Recognition of RuvA by a helical minibinder

A tyrosine on a helix of RuvA marked one end of the binding site, which ran past a proline-bearing loop to a group of leucines and arginines. RuvA is a subunit of the bacterial Holliday junction branch migration complex. All structures and binding effects described here came from computation, and none was measured.

Target sequence: MIGLLRGKVIFKQAPELLLEVHGVGYELQASMNTFYGLPSDRAAEVTLYTHFVVREDAQTLFGFSTQEERALFRHLLKVNGIGPKMALAIVSGMTATEFASFVHAGDATALSRIPGVGKKTAERLIIEMRDRLPKTEDSATTRSPQGALATPENPLSATDEAMNALLALGYKPAQASKMIAPLENTELSVEEIIRQALRSSLK

Starting binder, 75 residues: GALREFAEEYLDFFEKQGLLDNPYALVFFFRNARRYVEENDDDDDDDDDERKRIMEEALDLFWDLLQERRRRRRR

Backbone model:
């Protein structure tokens, strides 16, 4: 049970890093959010909250910059069919708050866009994680009222998916609506809508 | 430069997962790039405009690199 390590990054190549603690090099795997949140000064001291996985033939150490990220990772590992690689992919793509918002909204389409997450896994995440995640006090009323899982009969539109993505990035609903409005009724993909909305916000 | 290395490492991760066609790859990149720029940017300069310029450059660079990798993956 290694719960915390504090030291200096000797070597990094995402998602792997080597953290030296008092002359001992610990090999860790980090989420992309944690990995790219490391200080640019390689001499700076880094503190990582860790999760230690022990198997008969392997020992793996996972590192997180915050306890909230590690907590999400641990919750994800409890979901049947979610291994450490997929859990890292999920926490790499969004914050715990953002993930909780998608789960509480029942947005299986957005969850299925996470690397390695398929439709069945997204649906399982919604069902099993809803009770394990803190509900944000104000977020449920700003999302689609569709509490049910997305189905082939009722998929989210490209604009709805783009809206959800912008909200997850921290844009306020009014701002996100303004960013997407010029792109409604286009034949653009979700990806292109998101790209153009984000580009316009930087002007 | 640093932005190119940042984008290439992110794309390496996505490519290893078989997820270059994931439309949310851009969202994941943008969030991490924004955090990277904010942590490496001091508040002493005219950083709002400079930060926006850097982020626009990063977004365009990531998009170009993503499309290039998608083309290479196709045989």
């Amino acid at each position: 049970m290694i719960g915390l390590l504090r030291g200096k990054v000797i070597f990094k190549q995402a998602p792997e890093l080597l953290l030296e603690v008092h002359g001992v090099g610990y090999e860790l795997q980090a989420s992309m959010n944690t990995f790219y949140g490391l200080p640019s000064d390689r001499a700076a001291e880094v503190t990582l909250y860790t999760h230690f996985v022990v198997r008969e033939d392997a020992q793996t150490l996972f590192g997180f910059s915050t306890q909230e990220e590690r907590a999400l990772f641990r919750h994800l590992l409890k979901v049947n069919g979610i291994g450490p690689k997929m859990a890292l992919a999920i926490v790499s793509g969004m914050t715990a708050t953002e993930f909780a918002s998608f789960v509480h909204a029942g947005d299986a389409t957005a969850l299925s866009r996470i690397p390695g997450v398929g439709k069945k896994t997204a649906e399982r995440l919604i069902i099993e994680m809803r009770d394990r995640l803190p509900k944000t006090e104000d977020s449920a009323t700003t999302r689609s009222p569709q509490g049910a899982l997305a189905t082939p009969e009722n998929p989210l539109s490209a604009t709805d998916e783009a809206m959800n993505a912008l909200l997850a990035l921290g844009y306020k609903p009014a701002q996100a609506s303004k960013m997407i409005a010029p792109l409604e009724n286009t034949e653009l993909s979700v990806e292109e809508i998101i790209r153009q909305a984000l580009r316009s916000s930087l002007k | 430069g640093a932005l190119r290395e940042f984008a290439e490492e992110y794309l390496d991760f996505f490519e290893k997962q078989g997820l270059l066609d994931n439309p949310y790859a851009l969202v994941f990149f943008f969030r991490n790039a924004r955090r990277y720029v904010e942590e490496n940017d001091d508040d002493d300069d005219d950083d709002d405009d400079e930060r926006k310029r850097i982020m626009e450059e990063a977004l365009d660079l990531f998009w170009d690199l993503l499309q290039e990798r998608r083309r290479r993956r196709r045989r």

The binder's first helix lay against the target's Met32 and Tyr36, its second reached Leu169 and Ile194, and its third covered Arg195, Leu198, Arg199 and Leu202. Each design was made from the running best and compared with it, beginning with this starting sequence.

Replacing methionine 55 with glutamine, in the binder's third helix, was predicted to impair binding. Both side chains touched the target's Leu202, but a polar amide is probably a poorer partner for leucine than a thioether. The starting sequence remained the running best.

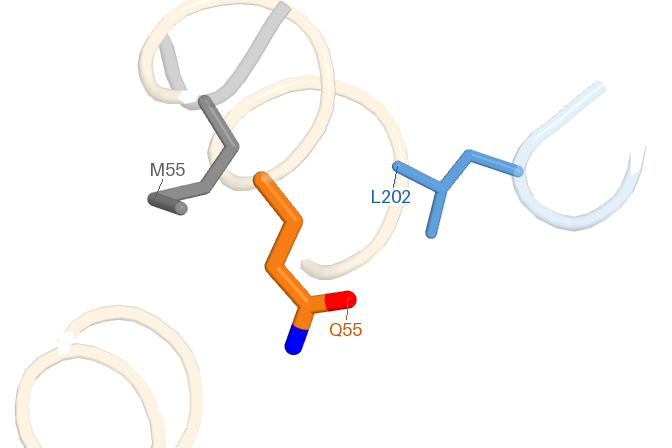
Methionine 55 to glutamine beside the target's Leu202, with the old side chain gray, the new one orange and target residues blue. The close-ups each come from a single predicted structure, whose polar contacts are dashed; the text counts only contacts that most of the models share.

Leucine 59 to methionine and tryptophan 63 to phenylalanine, together in the same helix, were predicted to diminish binding greatly. The leucine had rested on the target's Leu198 and Arg199, the tryptophan on Glu191 and Arg195. No reliable binding arrangement emerged, so a close fit may matter here, though neither discarded replacement could be blamed alone.

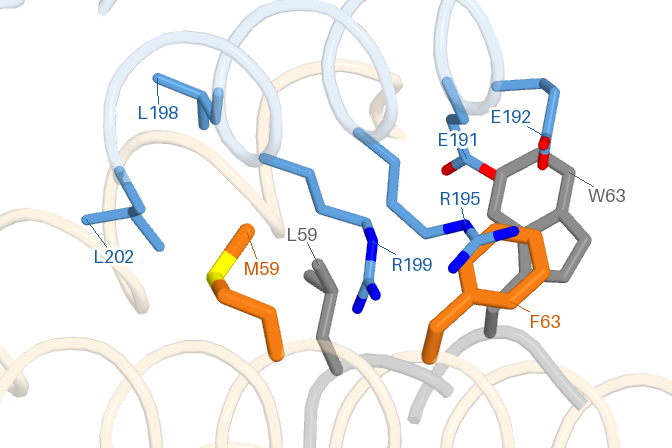
Leucine 59 to methionine and tryptophan 63 to phenylalanine, with the target's Glu191, Arg195, Leu198 and Arg199.

The next design combined tyrosine 10 to tryptophan, lysine 16 to asparagine and arginine 75 to glutamine, and was predicted to improve binding. In the first helix, Trp10 preserved contact with the target's Met32 and Tyr36 and added a hydrogen bond to Tyr36. Where the lysine had only grazed RuvA's Ala14, the asparagine met Pro15 and made a backbone hydrogen bond with Lys85. The binder's last residue had no lasting contact in either form. Either first-helix change might explain the gain, and all three entered the running best.

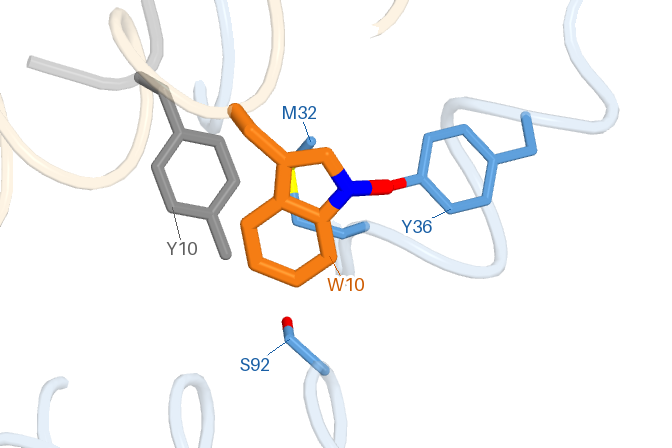
Tyrosine 10 to tryptophan, with the target's Met32, Tyr36 and Ser92.

Asparagine 16 to leucine with leucine 19 to phenylalanine left predicted binding about unchanged. The new leucine gave up the asparagine's contacts and only brushed the target's Lys85, while the phenylalanine, in the following loop, extended its reach from RuvA's Pro115 to Arg113 and Ile114. Loss and gain may have cancelled, and neither replacement was kept.

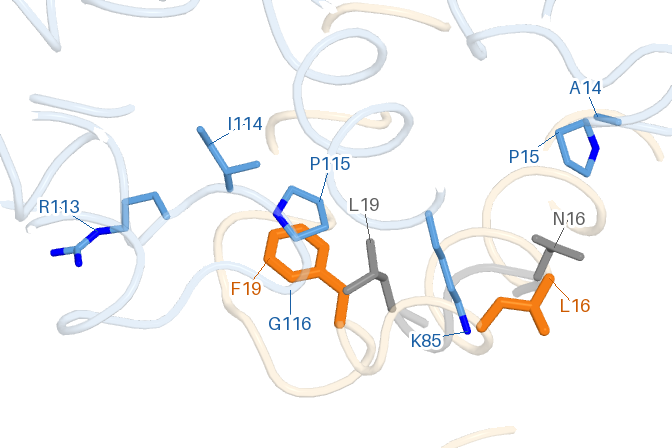
Asparagine 16 to leucine and leucine 19 to phenylalanine, with the target's Pro15, Lys85, Arg113, Ile114 and Pro115.

Arginine 34 to proline with leucine 59 to glutamate was predicted to impair binding severely. The arginine had hydrogen-bonded to the backbone of the target's Leu169, and the model now found no dependable placement. Proline could have distorted the second helix, and glutamate would have put a charge against RuvA's Leu198. Both were dropped.

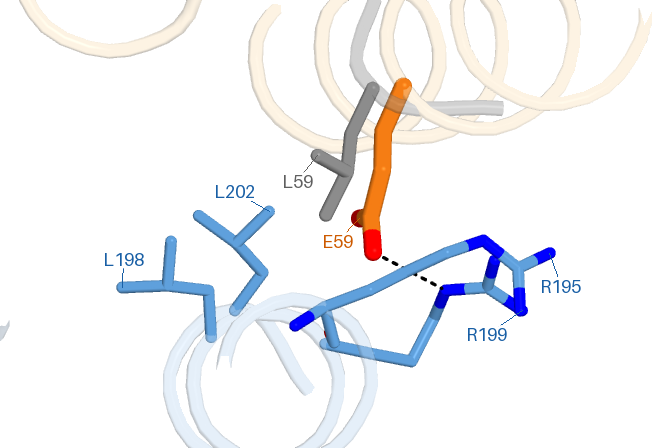
Leucine 59 to glutamate, with the target's Arg195, Leu198, Arg199 and Leu202.

Shortening glutamate 9 to aspartate, in the first helix, was predicted to boost binding. The glutamate had formed a salt bridge with the target's Lys12, whereas the aspartate lay against Phe35 and Tyr36. The shorter acid may have fitted this aromatic edge better, although the binder's distant Arg31 also changed partners. Asp9 joined the running best.

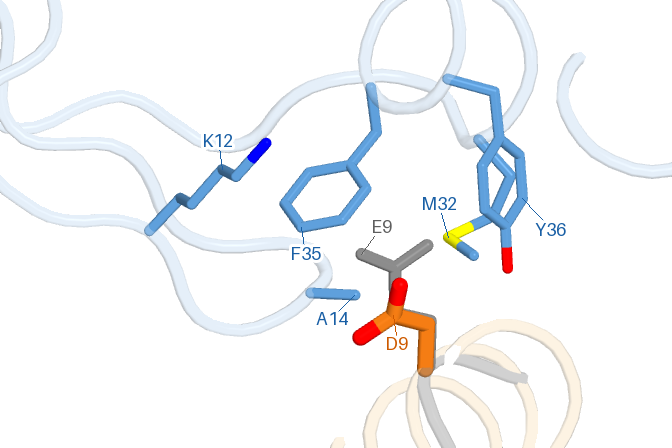
Glutamate 9 to aspartate, with the target's Lys12, Phe35 and Tyr36.

Reversing a third-helix charge, lysine 52 to glutamate, made little difference to predicted binding. Each residue leaned on the target's Leu202, presumably through its methylene groups, leaving the charge unimportant. The lysine stayed.

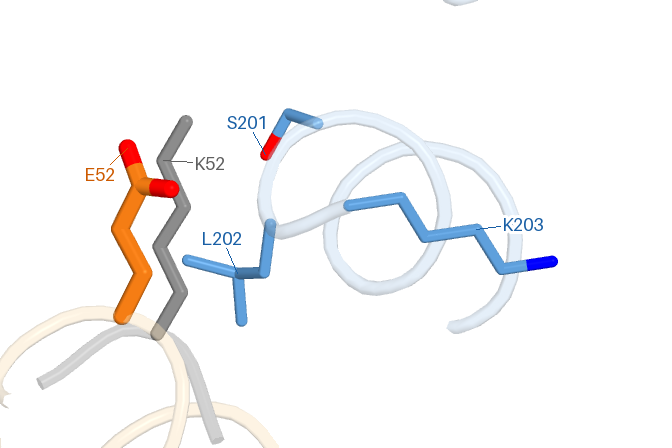
Lysine 52 to glutamate, with the target's Ser201, Leu202 and Lys203.

Tyrosine 24 to glutamate, arginine 31 to valine and aspartate 60 to tyrosine were together predicted to diminish binding sharply. The binder shifted on the target. Residue 24 left RuvA's Arg113, Glu161 and Ile194 for salt bridges with Arg195 and Arg199. Residue 31 lost its hydrogen bond to the target's Ala168 backbone, and residue 60 its salt bridge with Arg199. The new ion pairs apparently did not compensate, and the design was set aside.

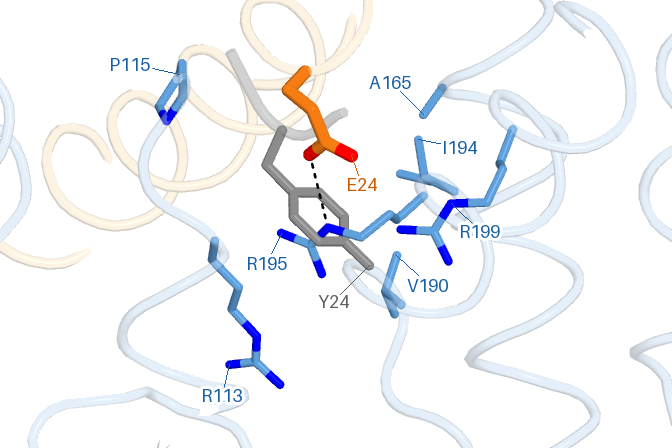
Tyrosine 24 to glutamate, with the target's Arg113, Pro115, Ile194, Arg195 and Arg199.

Leucine 26 to tryptophan, in the second helix, was predicted to impair binding greatly. The leucine had touched the target's Arg195, while the indole also reached Ile194 and hydrogen-bonded to Glu191. However, the binder's neighboring Val27 lost its hold on Ile194, suggesting that the bulky ring disturbed the fit. The leucine was retained.

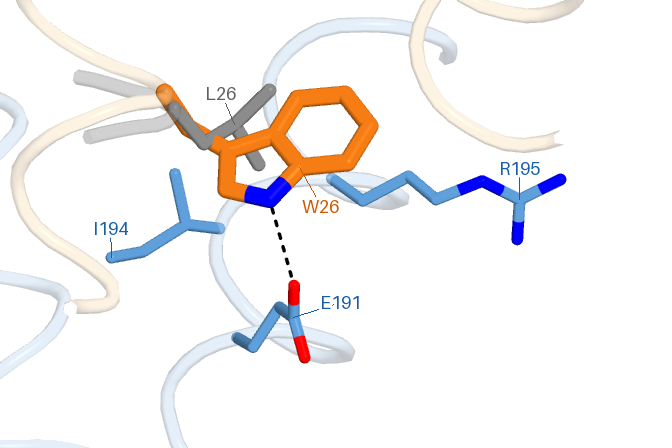
Leucine 26 to tryptophan, with the target's Glu191, Ile194 and Arg195.

For phenylalanine 13 to tryptophan with phenylalanine 30 to leucine, binding was predicted to diminish steeply. The first ring had nestled among the target's Pro15, Met32, Leu88, Ala89 and Ser92, the second among Leu169, Leu198 and Leu202. The complex could no longer be modelled with confidence. Overfilling one hydrophobic patch or underfilling the other could have been responsible, and both phenylalanines stayed.

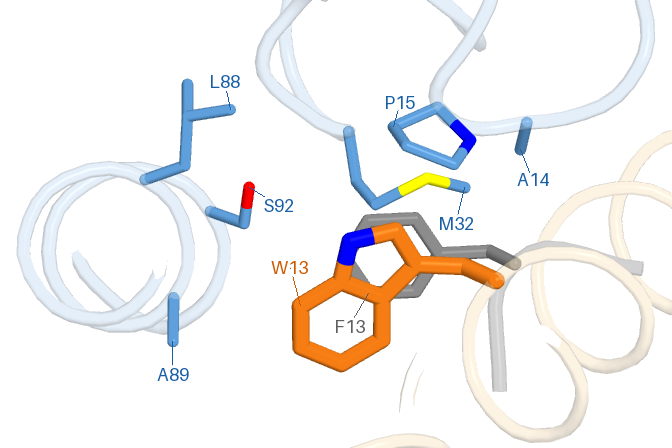
Phenylalanine 13 to tryptophan, with the target's Pro15, Met32, Leu88, Ala89 and Ser92.

Phenylalanine 6 to isoleucine, early in the first helix, was predicted to impair binding. Isoleucine still touched the target's Tyr36, but the backbone hydrogen bond to it disappeared. A flat ring probably suited the tyrosine better than a branched chain, and the running best stood.

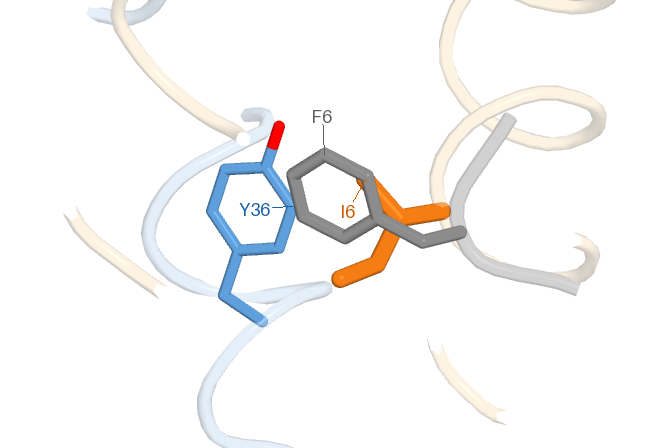
Phenylalanine 6 to isoleucine beside the target's Tyr36.

Valine 27 to tyrosine with arginine 70 to glutamine was predicted to diminish binding markedly. The valine had fitted against the target's Leu169 and Ile194, whereas the tyrosine left Ile194 and spread toward Arg113, Ala165 and Ala168. The third-helix glutamine lost the salt bridge to RuvA's Glu191. Crowding, lost charge pairing or both might account for the result, and neither replacement was adopted.

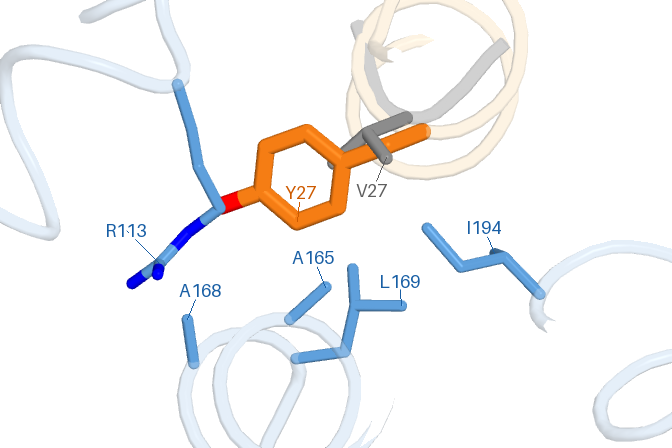
Valine 27 to tyrosine, with the target's Arg113, Ala165, Ala168, Leu169 and Ile194.

Lengthening aspartate 12 to glutamate was predicted to impair binding. The aspartate had sat against the target's Gln13 and Ala14, but the glutamate scarcely reached Ala14, and the binder's Trp10 lost contact with Tyr36. The extra methylene may have unsettled the first helix's placement, and the aspartate remained.

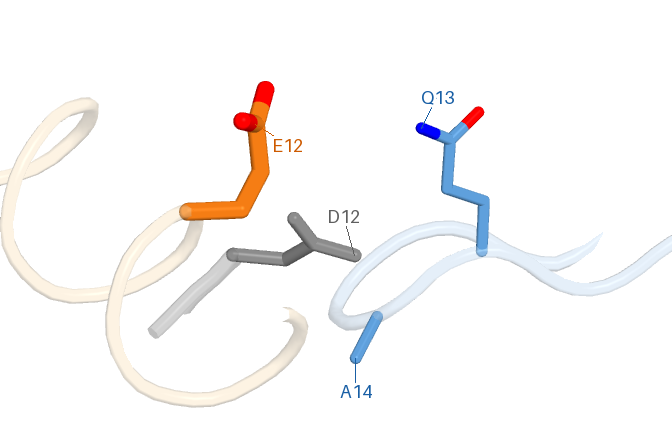
Aspartate 12 to glutamate, with the target's Gln13 and Ala14.

A design carrying glutamine 17 to glutamate, leucine 26 to valine and phenylalanine 28 to tyrosine was predicted to diminish binding. The glutamate stayed on the target's Lys85 and added a backbone hydrogen bond, but the valine withdrew from Arg195. The tyrosine kept the ring's contacts with RuvA's Gly93, Ile114 and Pro115 and hydrogen-bonded to the Ala89 backbone. The added bonds perhaps failed to offset lost packing, and none of the three was kept.

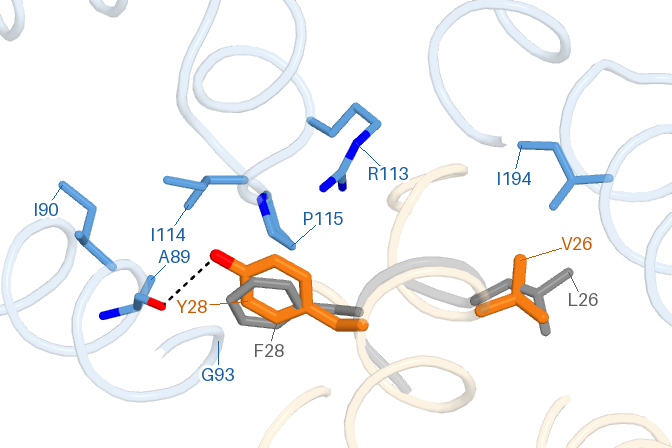
Leucine 26 to valine and phenylalanine 28 to tyrosine, with the target's Ala89, Gly93, Ile114, Pro115 and Ile194.

Aspartate 9 to histidine was predicted to impair binding. Both residues touched the target's Phe35 and Tyr36, so the contacts offered no clear explanation. Since glutamate had also fared worse, small size may be what suited this position, and aspartate was retained.

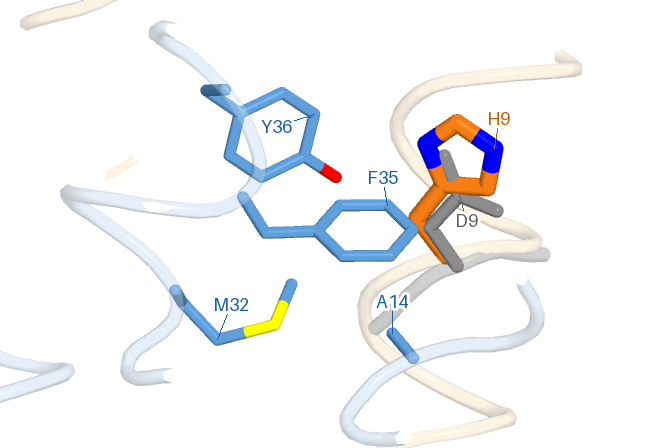
Aspartate 9 to histidine, with the target's Phe35 and Tyr36.

Tyrosine 24 to asparagine with glutamate 56 to glycine was predicted to improve binding. At the start of the second helix, the asparagine gave up the target's Glu161 and Ile194, but hydrogen-bonded to Arg113 and the Ser112 backbone and touched Pro115. The third-helix glycine lost a salt bridge with RuvA's Arg199 and nearly all contact with Leu202. The compact amide seemed the likelier source of the gain, though it was not tested alone. Both entered the running best.

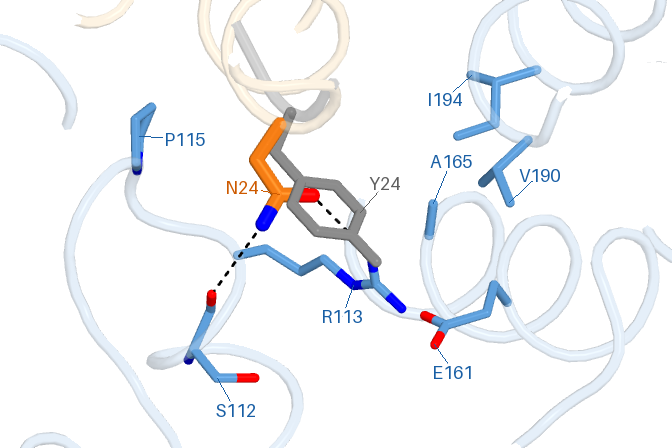
Tyrosine 24 to asparagine, with the target's Ser112, Arg113, Pro115, Glu161 and Ile194.

Three second-helix replacements, phenylalanine 30 to methionine, arginine 31 to methionine and arginine 34 to glutamine, were predicted to diminish binding. Residue 30 kept the target's Leu169 but lost Leu198 and Leu202. Residue 31 exchanged RuvA's Phe102 and the Ala168 hydrogen bond for contact with Leu169, while the glutamine preserved the bond to the Leu169 backbone. Reduced hydrophobic coverage was a plausible cause, and the running best was unchanged.

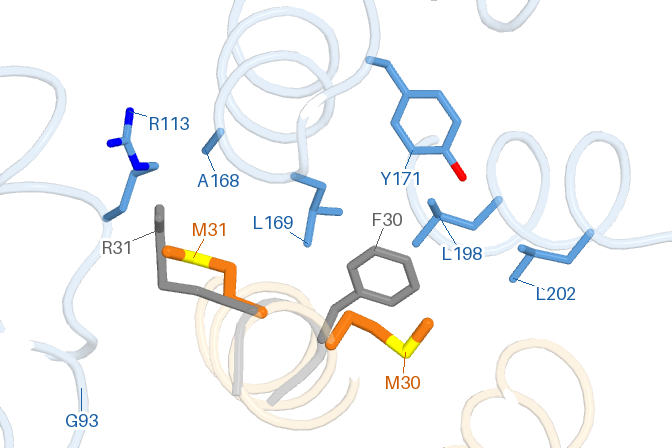
Phenylalanine 30 and arginine 31, each to methionine, with the target's Ala168, Leu169, Leu198 and Leu202.

Asparagine 32 to glutamine with arginine 34 to glutamine was predicted to impair binding. Residue 32 still hydrogen-bonded to the backbone of the target's Gly93 but no longer nestled against it, and residue 34 this time lost its bond to Leu169. The second helix may have sat less snugly, and neither replacement was kept.

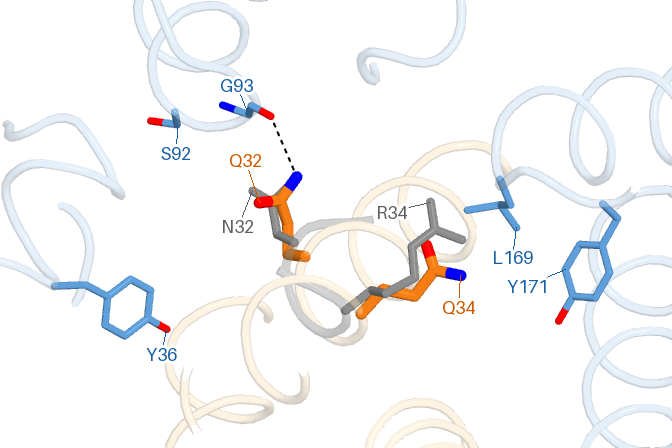
Asparagine 32 and arginine 34, each to glutamine, with the target's Gly93 and Leu169.

The best design overall carried Asp9, Trp10, Asn16, Asn24, Gly56 and Gln75. It had a confidently modelled interface and was predicted to improve binding greatly over the start.

Final binder: GALREFAEDWLDFFENQGLLDNPNALVFFFRNARRYVEENDDDDDDDDDERKRIMGEALDLFWDLLQERRRRRRQ

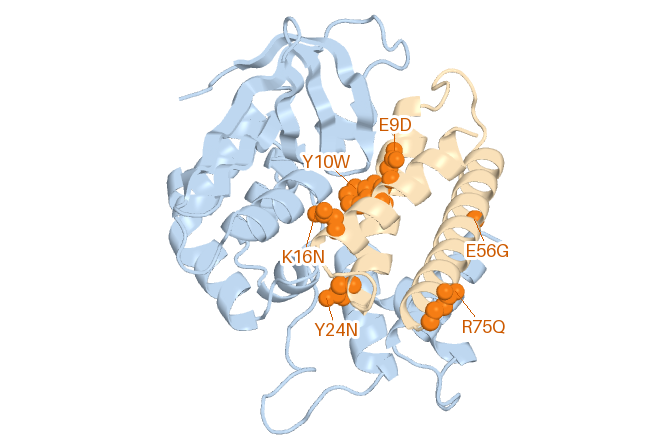
The whole final complex, with the target pale blue, the binder pale orange and side chains that differ from the start as orange spheres.

The predictions favored a binder with closely fitted hydrophobic residues on all three helices. In the first, these were Phe6 and Trp10 against the target's Tyr36 and Phe13 beside Met32 and Leu88. In the second, Leu26 and Val27 met RuvA's Ile194, Phe28 met Pro115, and Phe30 spanned Leu169, Leu198 and Leu202. In the third, Met55, Leu59 and Trp63 covered the target's helix from Glu191 to Leu202. Several of these preferences rested on combined replacements and were correspondingly less certain.

Around this core, the predictions favored short polar side chains: aspartate at binder positions 9 and 12, and asparagine at 24 and 32. The best design also kept Arg31 and Arg34 bonded to the target's backbone, and Asp60 and Arg70 paired with RuvA's Arg199 and Glu191, while position 52 tolerated either charge. The changes to avoid were extra bulk at binder positions 13, 26 and 27, loss of the ring at 6 or 30, polar residues at 55 or 59, and proline within the second helix.